Variants of a minibinder directed at RusA

A glycine, having no side chain, leaves room among the larger β-strand residues of the site examined here on the crossover junction endodeoxyribonuclease RusA. Variants of a 78-residue minibinder were each built on, and compared with, the current lead, meaning the best design up to that point. All structures and outcomes were predicted computationally, and none was tested by experiment.

Target sequence: MNEYQFVLPYPPSLNTYWRRRGSQYYISDKGQKYRKDVQQIIRQLKLDIFTKSRLRIKVIADVPDSRRRDLDNILKGLLDSLIHAGFAEDDEQFDDIRVIRGVKVPGGRLGIKITELESV

Starting binder sequence: QKKFRKQFKRFMKFFEGKEGAEQYKKLEKRYNKELKKILKMSREELIEEIEKYKNATNLFNILLYDSMKLALEEKDKQ

In silico complex, binder last:
Amino acid sequence: MNEYQFVLPYPPSLNTYWRRRGSQYYISDKGQKYRKDVQQIIRQLKLDIFTKSRLRIKVIADVPDSRRRDLDNILKGLLDSLIHAGFAEDDEQFDDIRVIRGVKVPGGRLGIKITELESV
Amino acid sequence: QKKFRKQFKRFMKFFEGKEGAEQYKKLEKRYNKELKKILKMSREELIEEIEKYKNATNLFNILLYDSMKLALEEKDKQ
Repeated sequence: MNEYQFVLPYPPSLNTYWRRRGSQYYISDKGQKYRKDVQQIIRQLKLDIFTKSRLRIKVIADVPDSRRRDLDNILKGLLDSLIHAGFAEDDEQFDDIRVIRGVKVPGGRLGIKITELESV
Repeated sequence: QKKFRKQFKRFMKFFEGKEGAEQYKKLEKRYNKELKKILKMSREELIEEIEKYKNATNLFNILLYDSMKLALEEKDKQ
């Protein structure tokens, strides 16, 4: 049973991830930077392994400020960026997801532990 | 001393079950050894070490980073 522990930056809020200019939507500079930052970290750790395993993920989310934040808003960006970086094939592989609100940290921070689950 | 223990216990939330119990003793011993080193550092040494750990991608090293920042804050109160 393989286990991975690492840290990622706190993702931008959903409201800043997509930008609206008139009638069009596009990924913001902050959204694109986050994807690249995660990819760089995953590549440096040699975790671009394209695992097909079922996965458990635990996240302690250290928020960047005192603003109200829904913890589930980080999951879409986090899981998508892990797939985009090549850690796993599809975010459907995450069978067990736990997010715990941490402490306030300047800039924010995600502590992450992923466990590959054995079938049966 | 309570604040450092709180940081360690929060770190240990990443671990659970039988494996976590075995790892708790090993990680606690390792953390206490590193904490003793951190508490002996001068203000200048802490600032230098904090900068080295700023971009750590390992959970244990992030724990040490947090403890070094706390130690620096405690020195600044004195």

Round 1 combined T57→Y + L59→Y + D66→R, and there was reason to expect weaker binding. In the starting binder, loop residue T57 formed a backbone hydrogen bond with target V7, while on helix 4, L59 lay against target Q5 and G111 and D66 formed a salt bridge with target R109. The variant could not be placed reliably. Crowding and charge repulsion were both plausible, but the mutations could not be separated.

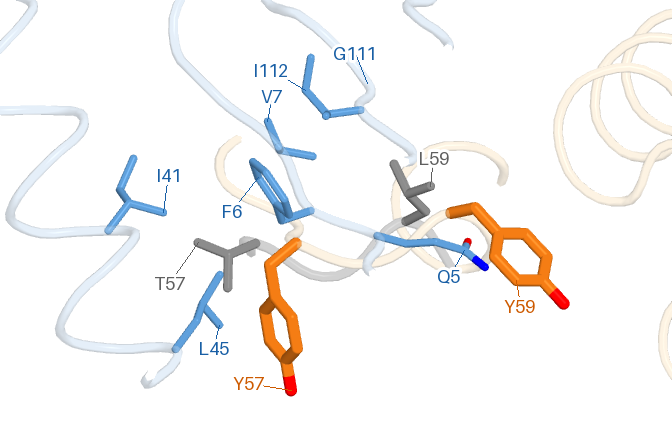
L59→Y and T57→Y near target Q5, V7 and G111, with old side chains gray, new ones orange and target residues blue. In every panel, a dashed line is a polar contact in that particular model; the text counts only contacts that most of the models share.

For A56→S in round 2, the predicted outcome was a gain of affinity. Either residue at this loop position only grazed target V7, so local contacts did not explain the gain. The binder shifted: its F14 left target G111 and reached V59, R98 and I100, and its R10 lost both a salt bridge to target D62 and an unfavorable approach to R109. This variant became the current lead.

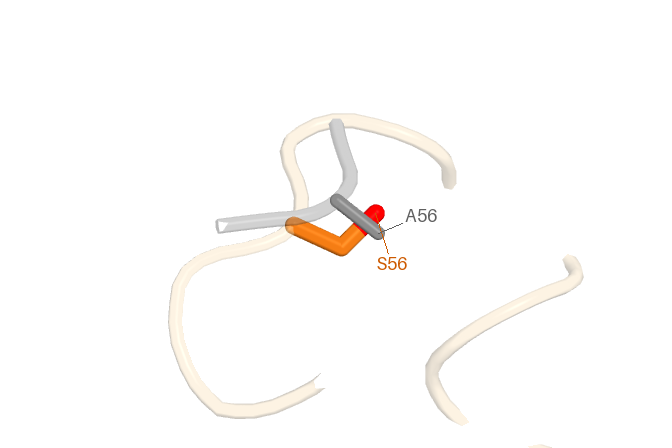
A56→S, with no target residue near enough to be drawn.

Round 3 introduced Y65→E, and modelled binding deteriorated sharply. The helix 4 tyrosine had rested against target V105 and R109, whereas glutamate gave no dependable complex. Any attraction to the arginine apparently failed to compensate for the lost hydrophobic surface.

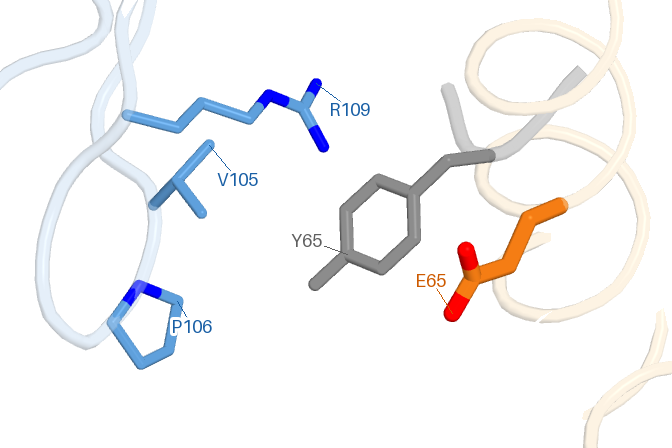
Y65→E beside target V105, P106 and R109.

The likely effect of F14→Y + I62→M + Y65→L in round 4 was stronger computed binding. On helix 1, Y14 kept most of the phenylalanine's contacts and added hydrogen bonds to the backbone of target V59 and R98, as its hydroxyl would allow. On helix 4, M62 retained target V7 and R109 and also reached G111, while L65 only brushed R109. No single mutation could be credited, and all three entered the current lead.

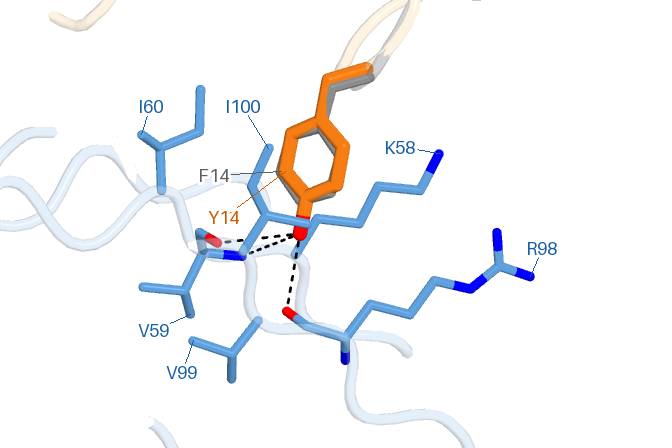
F14→Y among target K58, V59, I60, R98 and I100.

With Y14→V + L59→W + D66→Q in round 5, much weaker binding was expected. No credible binding mode emerged. The mutations removed the tyrosine's ring and hydroxyl, added bulk over target G111 and neutralized the partner of target R109, any of which could have contributed.

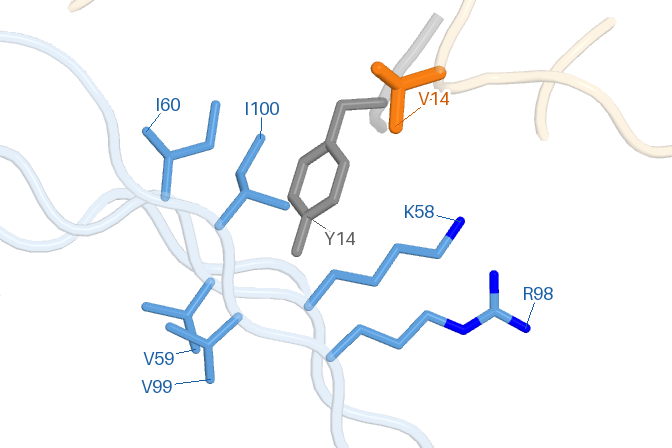
Y14→V, overlaid on the earlier pose, near target K58, V59, I60 and R98.

For L59→F + M62→N + D66→M in round 6, the prediction was a large loss of affinity. These helix 4 positions had together covered target Q5, V7, R109 and G111, and the variant's placement was uncertain. Disturbed packing could not be distinguished from loss of the salt bridge as the cause.

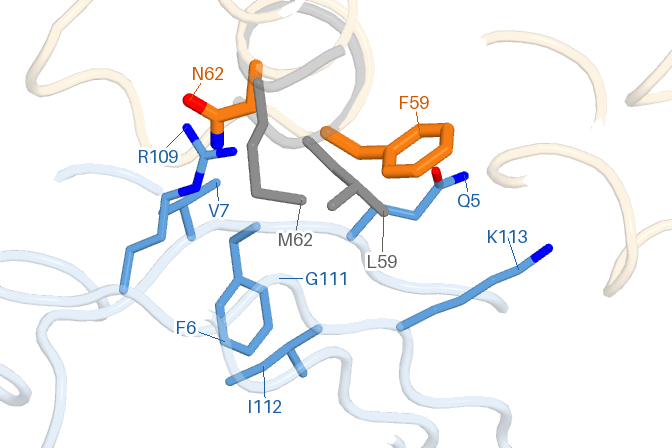
L59→F and M62→N, overlaid on the earlier pose, near target Q5, V7, R109 and G111.

Round 7 tested L59→M alone, and modelled binding fell far below that of the current lead. Leucine's contacts with target Q5 and G111 gave way to an unresolved interface. Because methionine is also hydrophobic and similar in size, leucine's branched shape seemed to matter.

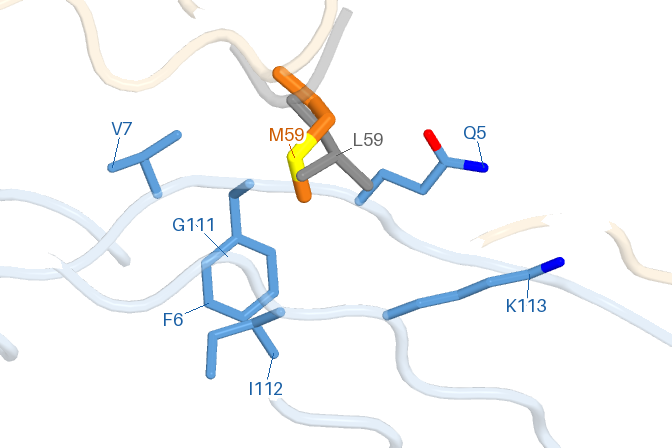
L59→M facing target Q5, F6 and G111.

The expected effect of L59→W in round 8 was much weaker binding. The binder found no well-defined position, perhaps because the space that accommodated leucine between target Q5 and G111 was too small for a rigid indole.

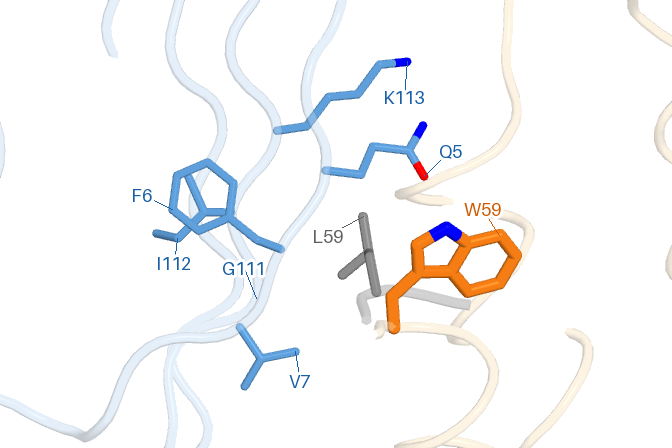
L59→W facing target Q5, V7 and G111.

In round 9, D66→Q gave reason to expect far weaker binding. Aspartate had paired with target R109 despite lying near the like-charged target D62, and glutamine yielded no trustworthy arrangement. The salt bridge thus appeared to outweigh that repulsion, with a neutral amide a poor substitute.

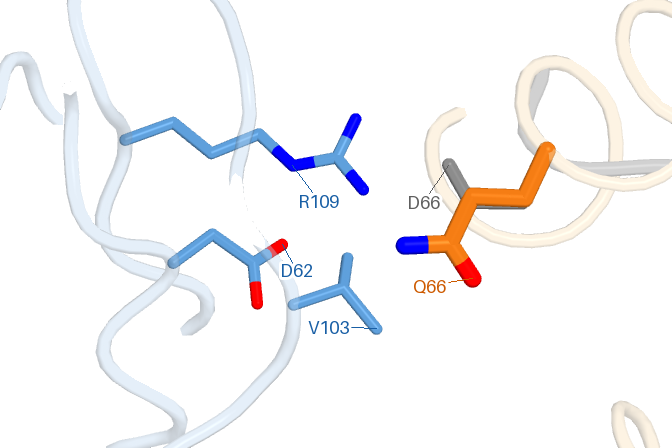
D66→Q, overlaid on the earlier pose, near target D62, V103 and R109.

For E16→D + S56→F + M62→Q in round 10, the computed outcome was a large loss of affinity. Binder loop residue E16 had formed a salt bridge with target K113, S56 had skimmed target V7, and M62 had covered target V7, R109 and G111. A shorter acid, a bulkier loop or a more polar helix face might each have hurt, but no reliable structure was obtained to distinguish them.

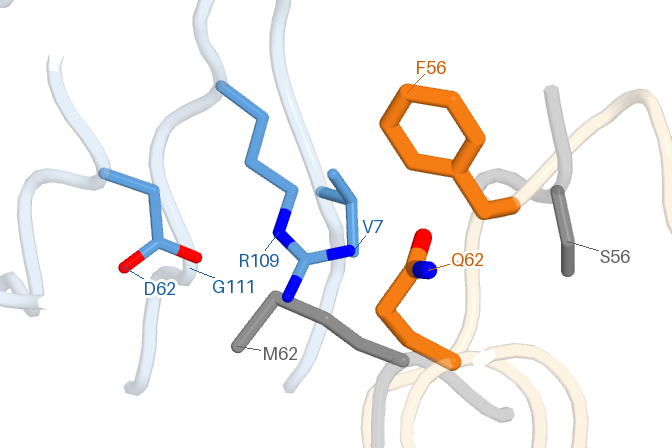
M62→Q and S56→F with target V7, D62, R109 and G111.

Round 11 isolated S56→F, and predicted binding declined, though less than with the triple mutation. Phenylalanine made no persistent target contact to replace serine's light touch on V7. The binder shifted, so that its Y14 lost hydrogen bonds to target K58 and V59 and met G111, its R10 reached target V103, and its K13 made a backbone hydrogen bond with target K58. The effect was probably indirect.

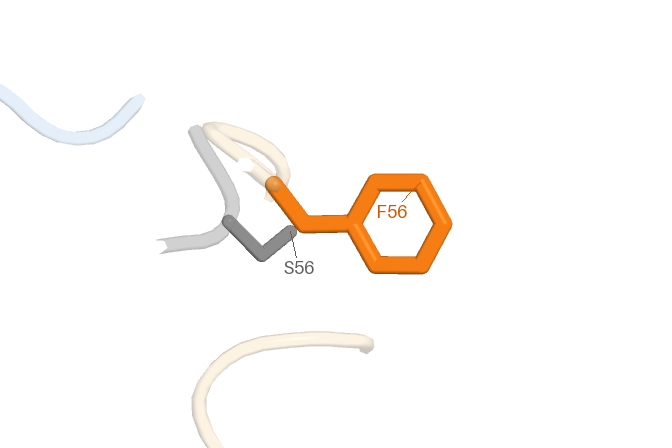
S56→F, with no target residue within drawing range.

The likely result of N58→M in round 12 was weaker modelled binding. Both residues at this loop position made only marginal contact with target V7, and the binder moved much as in round 11. The contacts offered no clear explanation.

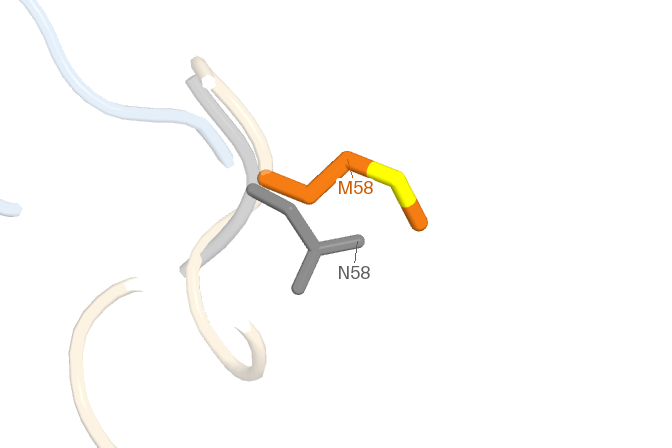
N58→M, with no target residue close enough to show.

In round 13, L59→V was expected to weaken binding. Valine kept target Q5 but touched F6 instead of G111, and binder Y14 lost its hydrogen bonds to the backbone of target V59 and R98. One carbon shorter than leucine, valine presumably could not fill the space above the glycine.

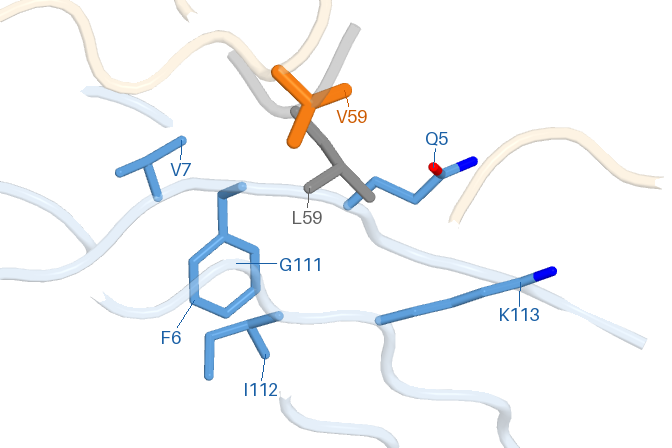
L59→V beside target Q5, F6 and G111.

For L59→Q in round 14, the predicted outcome was a loss of affinity. The binder adopted a different pose, in which glutamine lay against target F6 and V7 and hydrogen-bonded to the V7 backbone. This polar contact apparently did not repay the loss of leucine's fit against Q5 and G111.

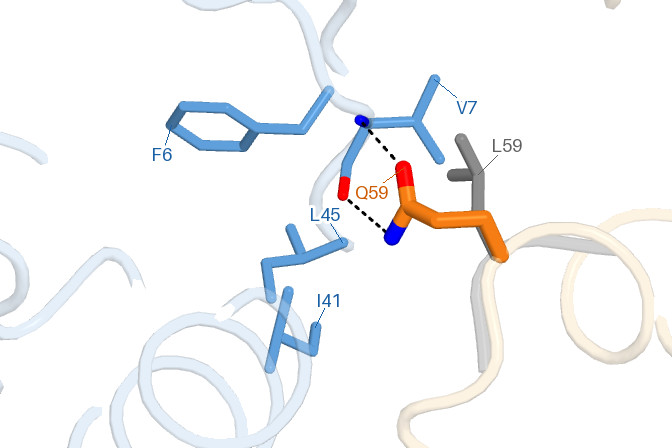
L59→Q, with the old binder overlaid on the new pose, near target F6, V7, I41 and L45.

Round 15 introduced L59→R, and computed binding deteriorated severely. No convincing complex was produced. A long, charged side chain was probably ill suited to the close, nonpolar contact that leucine had made over target Q5 and G111.

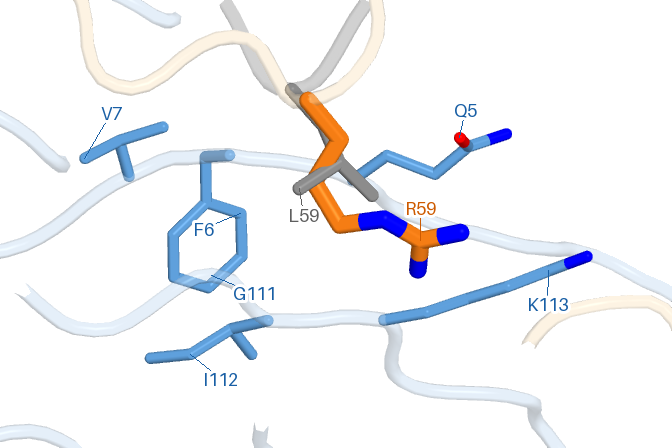
L59→R, overlaid on the earlier pose, near target Q5, G111 and K113.

The expected effect of L65→N in round 16 was weaker binding. The faint contact with target R109 disappeared, and the binder shifted as in round 11. So little contact was lost that asparagine's low helix propensity may have mattered more.

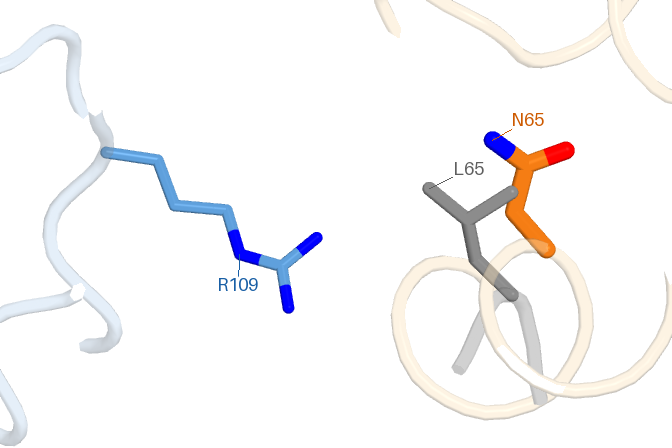
L65→N near target R109.

In round 17, there was reason to expect that T57→W made binding much stronger. Threonine had touched target I41; tryptophan kept that contact and the backbone hydrogen bond to target V7 while spreading across V7, L8, P9 and L45. The binder also shifted, but a similar movement had accompanied losses in rounds 11, 12 and 16. The gain therefore probably came from the indole covering this hydrophobic patch between a target strand and helix, and the mutation was retained.

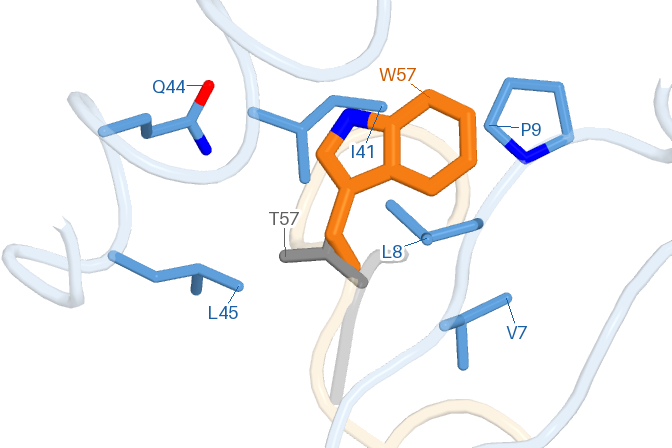
T57→W among target V7, L8, P9, I41, Q44 and L45.

The best design overall carried F14→Y + A56→S + T57→W + I62→M + Y65→L. It was predicted to bind far better than the starting binder, and its interface was modelled with confidence.

Final binder sequence: QKKFRKQFKRFMKYFEGKEGAEQYKKLEKRYNKELKKILKMSREELIEEIEKYKNSWNLFNMLLLDSMKLALEEKDKQ

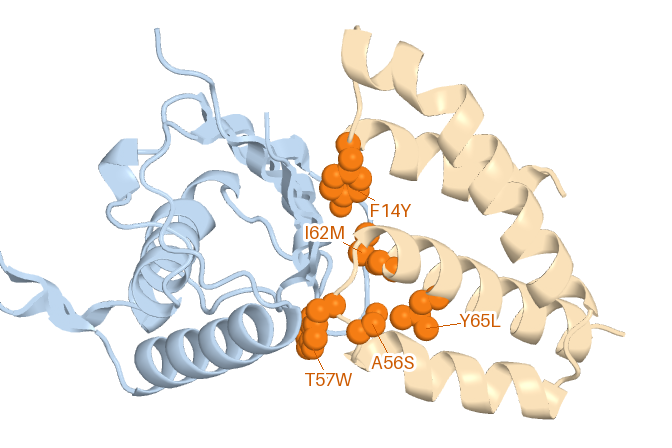
The final complex, with the target pale blue, the binder pale orange and side chains that differ from the start as orange spheres.

Taken together, the predictions favored a binder with tryptophan at position 57 to cover the hydrophobic patch around target L8, I41 and L45, leucine at 59 to fit over target Q5 and G111, and aspartate at 66 to pair with target R109. Tyrosine at 14, which finally lay against target I60, G111 and K113, and methionine at 62, against target V7 and R109, extended the interface, although they were favored only jointly with leucine at 65. At the margins, the models preferred serine at binder position 56, asparagine at 58 and a hydrophobic residue at 65. They argued against polar or acidic residues at 65, a bulky ring at 56, removal of the charge at 66 and every replacement tried for L59.